The binder covers a mostly helical patch on the antibiotic biosynthesis monooxygenase from Proteus and reaches onto the neighbouring strands and a loop. This surface mixes charged and polar side chains with hydrophobic ones.

Target sequence: MIKVIAEDFIKSGSIETVLPLYQELVKASQQEALCISYDLFVDEKDPGHFIFIESWPNKEALDIHCNSEHFRRIIPMIKQYTKAESKITLVNSVFDKNID

The binder is an antibody Fv, starting from: VH: EVQLVESGGGLVQPGGSLRLSCAASGFTFSMFYMNWVRQAPGKGLEWVGEIFNYSSLTTTHYAESVKGRFTISRDDSKNSLYLQMNSLKTEDTAVYYCARLILGPFIDDDDGTGKDPWGQGTTVTVSS VL: DIVMTQTPLSLSVTPGQPASISCKSSQSLLSAFGRTYLNWVLQKPGQSPQRLIYEVSNRASGVPDRFSGSGSGTDFTLKISRVEAEDVGVYYCMQTLGLATFGQGTKLEIK

In silico complex, binder last:
């Protein structure tokens, strides 16, 4: 299982504009057959700091996501409203993910 | 105004290598998928591949005819697109265009151009 | 791969007369977002390709209104209401729903 933390830094004047784009992206991504979870959060202290927390079974599933119509259309649109370069971190659990 | 200018074409023997460049101006290069499209003499247009950068995540896709031999790269800080061609074959002889292919209204309306999303082309001839 | 099939492959038209070009895709070009990613590209003699129509029916900047696109799903049409000498060239349909693919091209000539 692969967990992805993707962070976007949106210009303060553009938050209202990106919310519908994010909503479409999240809804479509959650409907992918291989998507385990796909959720968008906002930093409590920075309303322009959006954080995706995603789970995929493997790198092939993530690659399929990045080739999807919704990714290919929406991510470039959102990018024009960023104030800084996005940050993507692939992470592993520090503790065993199969305890129970 | 949007400009795409290809360079690096030339004559090369089969099995050889060549690197094409495309200099972009007049639009925010980093926001877009960039594409290579080729046209063999007297033939139609053939898509070669695409590239997009999302932070450290780079996505590339290639036509089956070039997969494993061609590598697309870009440098967003230099507004530049590249095509590294290895193991060239005579069927790779073509005019090569860099292009910003249409994916929706943002590509046409928001860049304020809509006019010439294709470069002038650079000619690659693979012949012994 | 989404296959794009154009008919006719060659068209000879008297100036002032209409012209029509058909394009069929091997699968629907309608996206989950309700947009249809069918484009028309013109390559005039000795020139690089240029965008003519995007999203089925929208003319690119500078394209005369005698050009119109229509269709849906898998069936699309480009029409020229009155062909002029400057319209000579090869017309390609192209889809960008998936990885881009082109039709074979339709060569337009003046009689």

H: and L: mark the binder's heavy and light chains, and residues without a prefix belong to the target. Numbering is sequential along each chain, not by an antibody scheme. All structures and binding outcomes here are predictions, with no laboratory measurement behind them.

## Trial 1: Two heavy-chain loops

What does H:S55G/H:P105E, in CDR-H2 and CDR-H3, do to the starting design?

Result: The variant is predicted to bind much more tightly and becomes the current lead. H:Gly55 gives up serine's hydrogen bond to the Ser86 backbone, but H:Phe52 gains contact with Phe71 and Lys79, and H:Tyr54 settles against Asp8. H:Glu105 reaches Met77, whereas proline had no steady partner. Glycine may help its aromatic neighbours fit, though neither swap can be credited alone.

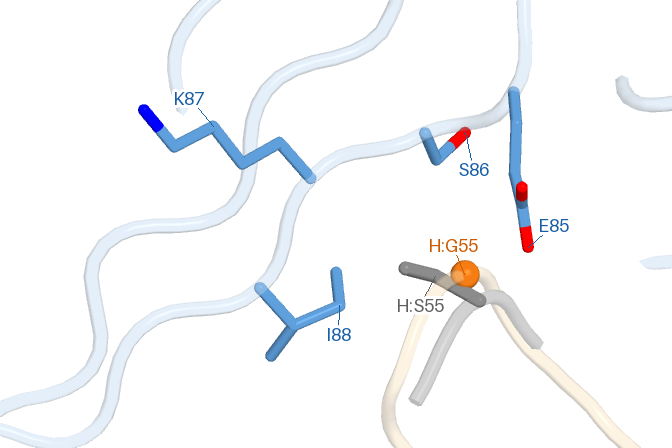
H:S55G beside Glu85, Ser86 and Ile88, with the old side chain gray, the new orange and target residues blue. The close-ups each come from a single predicted structure, whose polar contacts are dashed; the text counts only contacts that most of the models share.

## Trial 2: Ring size and charge

How does H:Y54W/H:E105R, in the same two loops, compare?

Result: Predicted binding is weaker, so the current lead stays. Tryptophan keeps contact with Phe71, Ile75 and Ile88 and reaches Ala6 and the target's Phe52, but loses tyrosine's hydrogen bond to Asp8. H:Arg105 lets go of Met77. Either loss could matter.

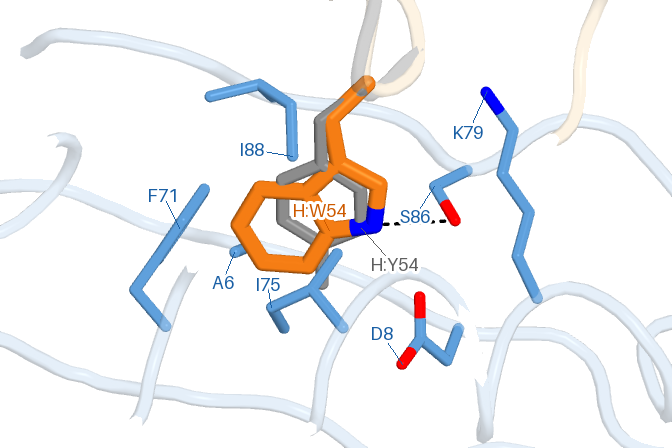
H:Y54W among Ala6, Asp8, Phe71, Ile75 and Ile88.

## Trial 3: An acid in CDR-H1

What follows from H:Y33D?

Result: This design is predicted to bind much more weakly and is dropped. Tyrosine lies against Arg72 and Pro76, while the short aspartate only grazes Pro76. The binder shifts, losing contacts with Ile75, Lys79 and Gln80, which suggests that the ring helps position it.

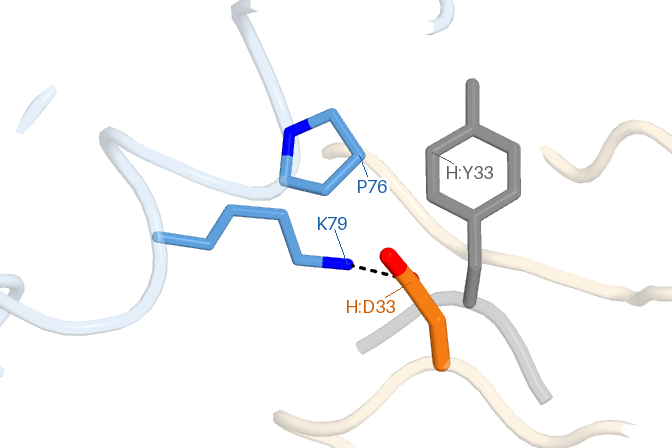
H:Y33D near Pro76 and Lys79, with the old binder laid onto the new pose.

## Trial 4: Two aromatic side chains

How does H:G55F/L:A32Y, in CDR-H2 and CDR-L1, fare?

Result: The pair weakens predicted binding and is not kept. H:Phe55 meets Lys79, Thr82, Glu85 and Ser86, but H:Phe52 loses Phe71 and Ile75, and H:Tyr54 loses Phe71. L:Tyr32, like alanine, only brushes Glu69. The new heavy-chain ring may displace its neighbours, although its effect is not isolated.

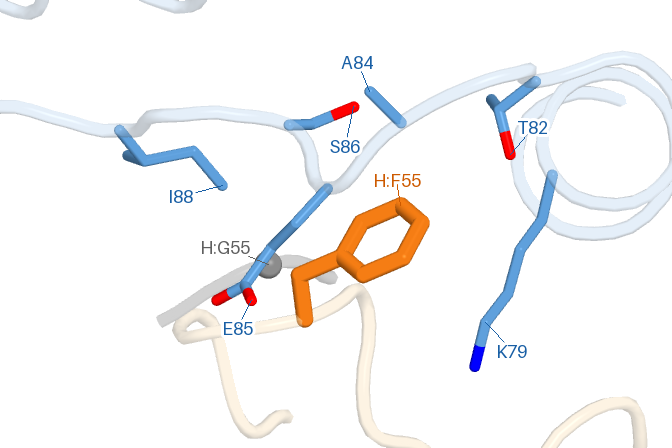
H:G55F beside Lys79, Thr82, Glu85 and Ser86.

## Trial 5: Tryptophan in CDR-H1

What is the effect of H:M31W?

Result: Tighter binding is predicted, making this the current lead. Methionine rests on Gln80, while tryptophan covers both Lys79 and Gln80. Its broad ring plausibly suits the hydrocarbon stems of these polar side chains.

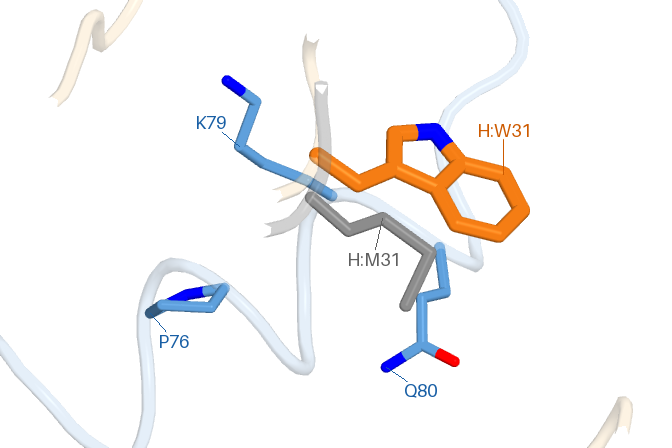
H:M31W beside Pro76, Lys79 and Gln80.

## Trial 6: A positive charge in CDR-L3

Where does L:L97R leave the design?

Result: Predicted binding is about the same, and leucine stays. Arginine replaces packing against Glu69 with a salt bridge, while H:His61 loses a hydrogen bond to Asp63. The cost of drawing charged groups out of water may offset their attraction.

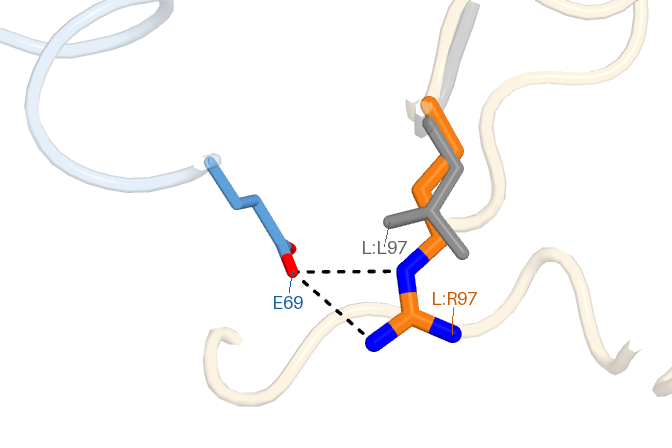
L:L97R next to Glu69.

## Trial 7: Histidine in CDR-H2

What happens with H:Y54H?

Result: The variant is predicted to bind more weakly and is set aside. Histidine still touches Phe71, Ile75 and Ile88, but hydrogen-bonds to Lys79 instead of Asp8, and the H:Ser30 backbone loses its own bond to Lys79. Both replacements for this tyrosine give up Asp8, suggesting that its hydroxyl matters.

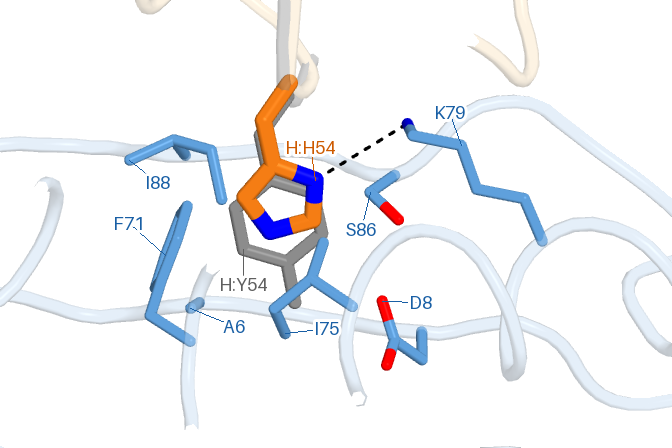
H:Y54H among Asp8, Phe71, Ile75, Lys79 and Ile88.

## Trial 8: Leucine in CDR-H1

How does the design respond to H:Y33L?

Result: Much weaker binding is predicted, so tyrosine stays. Leucine keeps Pro76 but misses Arg72, and H:Ser56 loses its hydrogen bond to the Ile88 backbone. Hydrophobicity alone appears insufficient here. Leucine and aspartate both lack a long, flat ring to lay against the arginine.

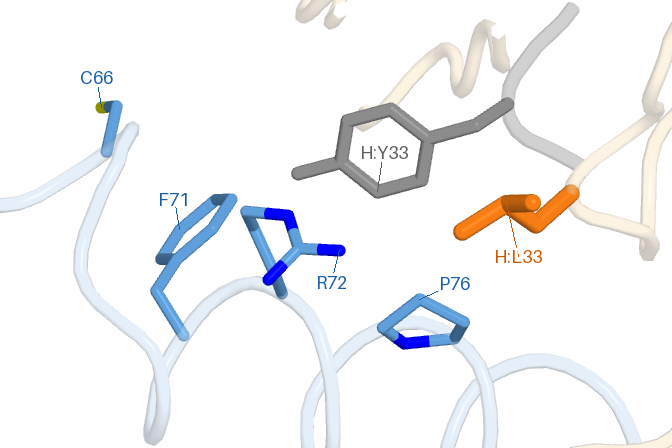
H:Y33L near Cys66, Phe71, Arg72 and Pro76.

## Trial 9: Serine in CDR-H3

What does H:F106S change?

Result: The design is predicted to bind about as tightly as before, and the current lead stands. Phenylalanine lies on Met77 and Gln80, whereas serine scarcely reaches Gln80. Those ring contacts seem to contribute little overall.

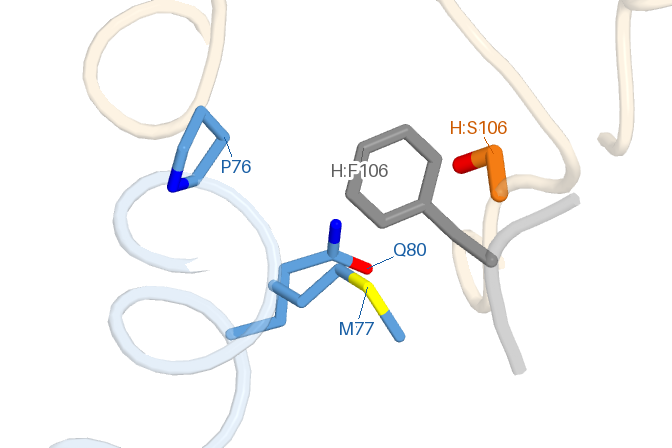
H:F106S beside Pro76, Met77 and Gln80.

## Trial 10: An amide in CDR-H1

How does H:W31N compare?

Result: Predicted binding is essentially unchanged, and tryptophan is retained. Asparagine gives up Gln80 but still touches Lys79. That contact, which methionine lacked before trial 5, may count for more than ring size.

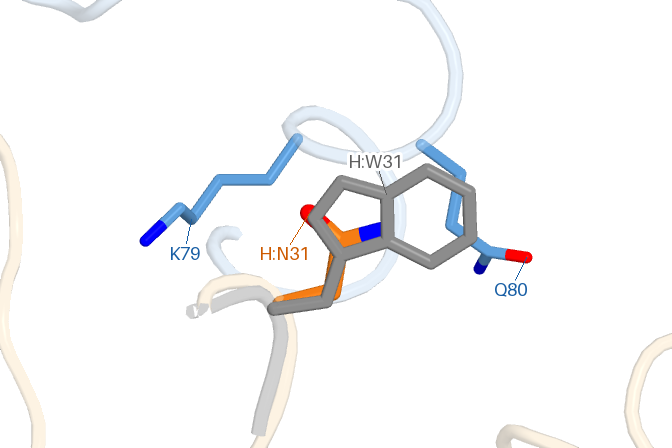
H:W31N next to Lys79 and Gln80.

## Trial 11: Methionine in CDR-H2

What comes of H:S56M?

Result: This swap weakens predicted binding and is dropped. Serine hydrogen-bonds to the Ile88 backbone, while methionine only skims that residue. A small hydroxyl side chain probably suits this stretch of strand better than a long nonpolar one.

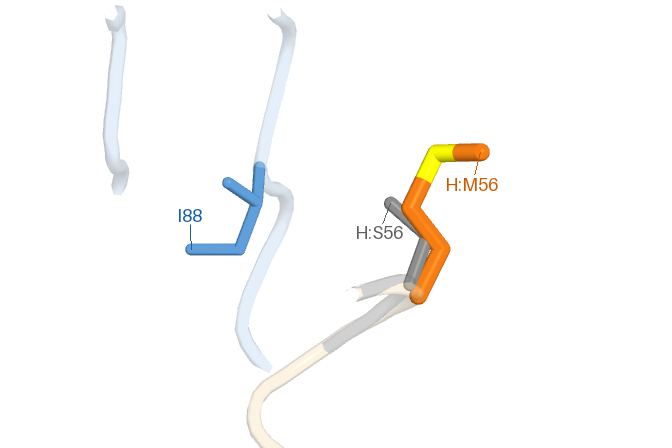
H:S56M next to Ile88.

## Trial 12: Leucine in CDR-H2

What does H:G55L do?

Result: The variant is predicted to bind much more weakly, so glycine remains. Glycine sits lightly against Ser86 and Ile88. With leucine, the binder cannot be placed reliably, leaving no contacts to interpret. The loop may need glycine's backbone freedom. Size alone is an incomplete explanation, since the variant with phenylalanine here suffers less.

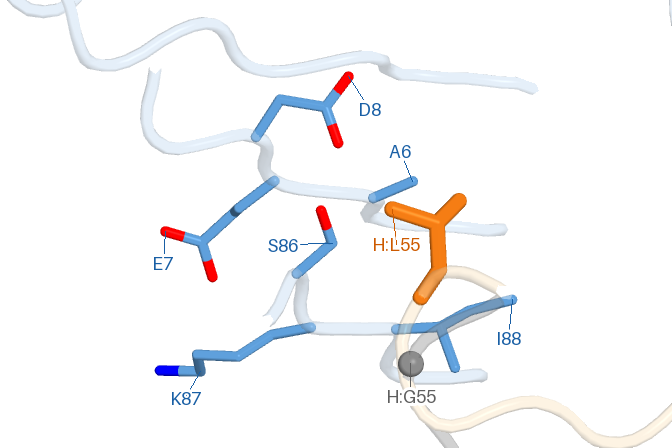
H:G55L near Asp8, Ser86 and Ile88.

## Trial 13: Serine in CDR-L1

How does L:F33S fare?

Result: It is predicted to bind more tightly and becomes the current lead. Phenylalanine's contacts with Glu24, Glu69 and His70 give way to a hydrogen bond from serine to Glu69. This acidic patch seems to prefer a small hydrogen-bond donor to a hydrophobic ring.

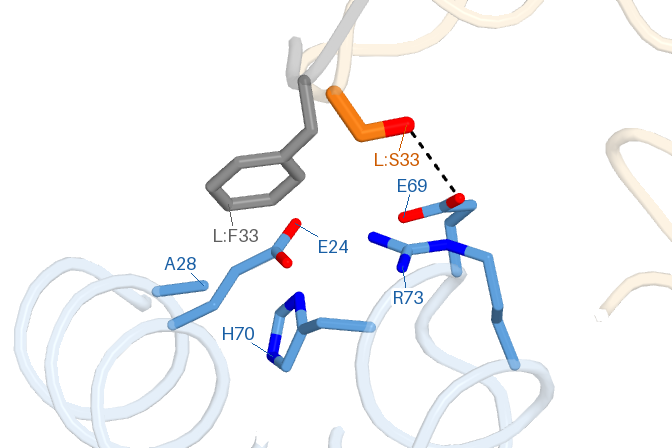
L:F33S among Glu24, Glu69, His70 and Arg73.

## Trial 14: An acid in CDR-L1

What happens with L:S33D at the same position?

Result: Weaker binding is predicted, and serine stays. Aspartate forms a salt bridge with Arg73, but this position and L:Tyr37 both lose their hydrogen bonds to Glu69. Those losses, and a negative charge near Glu24 and Glu69, may outweigh the bridge and the contacts gained elsewhere.

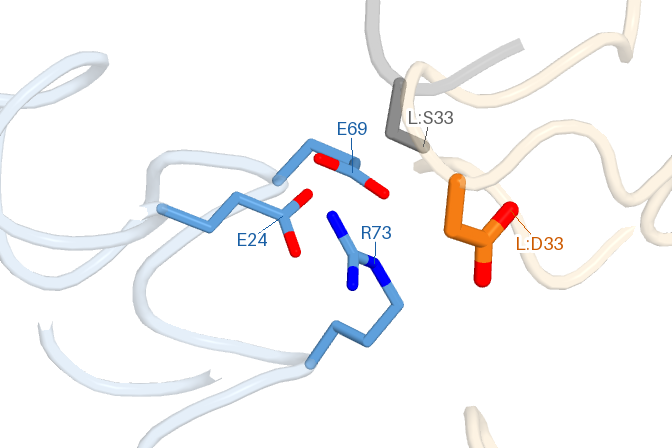
L:S33D beside Glu24, Glu69 and Arg73.

## Trial 15: A ring on each chain

What is the effect of H:F106L/L:Y37E, in CDR-H3 and CDR-L1?

Result: Predicted binding is much weaker, and neither swap is kept. H:Leu106 loses phenylalanine's contacts with Pro76, Met77 and Gln80. L:Glu37 forfeits tyrosine's hydrogen bonds to Glu69 and Arg73 and puts a like charge beside Glu69. The tolerance for serine in trial 9 points toward the light-chain swap as the main cause, but that swap is not tested alone.

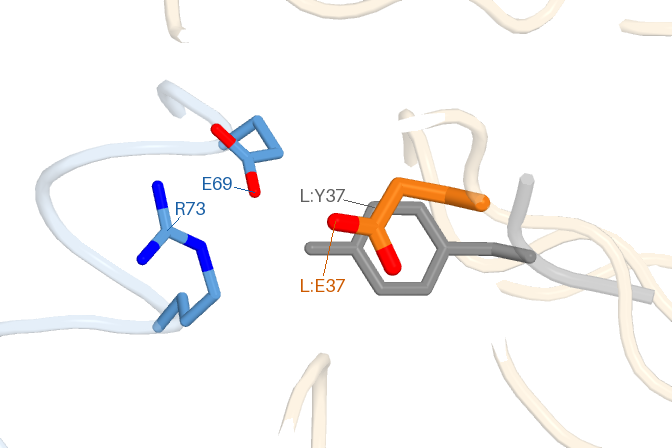
L:Y37E next to Glu69 and Arg73.

## Trial 16: Phenylalanine in CDR-H3

Where does H:K115F leave the design?

Result: The variant is predicted to bind more tightly and takes over as the current lead. Neither lysine nor phenylalanine makes steady contact with the target. Elsewhere, H:Thr59 loses Cys66, H:His61 loses Asn67 and L:Tyr37 loses its bond to Arg73. The contacts do not explain the gain.

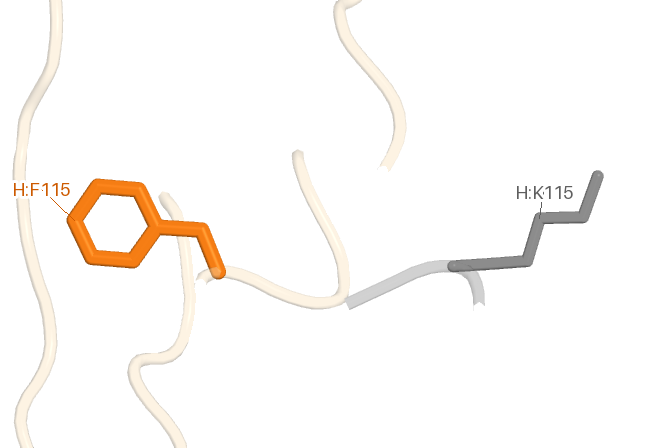
H:K115F, with the old binder laid onto the new pose and no target residue close enough to draw.

## What the target wants

The best design overall carries H:M31W/H:S55G/H:P105E/H:K115F/L:F33S and is predicted to bind much more tightly than the start.

Final sequence: VH: EVQLVESGGGLVQPGGSLRLSCAASGFTFSWFYMNWVRQAPGKGLEWVGEIFNYGSLTTTHYAESVKGRFTISRDDSKNSLYLQMNSLKTEDTAVYYCARLILGEFIDDDDGTGFDPWGQGTTVTVSS VL: DIVMTQTPLSLSVTPGQPASISCKSSQSLLSASGRTYLNWVLQKPGQSPQRLIYEVSNRASGVPDRFSGSGSGTDFTLKISRVEAEDVGVYYCMQTLGLATFGQGTKLEIK

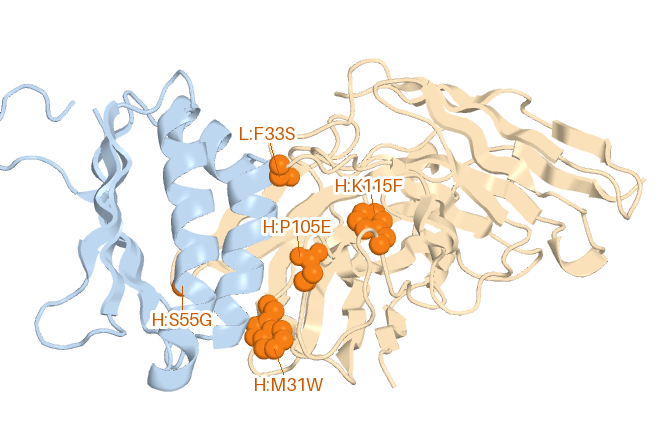
The final complex, with the target pale blue, the binder pale orange and side chains that differ from the start as orange spheres.

The predictions favor two heavy-chain tyrosines: H:Tyr33 against Arg72 and Pro76, and H:Tyr54 hydrogen-bonded to Asp8 while resting on Phe71, Ile75 and Ile88. Beside the latter, they favor flexible H:Gly55 and the small hydroxyl side chain of H:Ser56. The packing of H:Phe52 and the salt bridge from H:Glu50 to Arg72 also belong to the modelled interface, though no swap tests them.

Around Glu69, neutral hydrogen-bond donors are favored, as in L:Ser33 and probably L:Tyr37. Other positions are more forgiving: asparagine can replace H:Trp31 against Lys79, serine can replace H:Phe106, and arginine can replace L:Leu97. H:Phe115 helps for no evident reason, and the separate value of H:Glu105 is unknown.

The predictions argue against replacing either heavy-chain tyrosine, adding bulk at H:Gly55 or H:Ser56, and placing acids near Glu69. Neither of the added salt bridges brings tighter predicted binding, so a new contact should be weighed against those it displaces.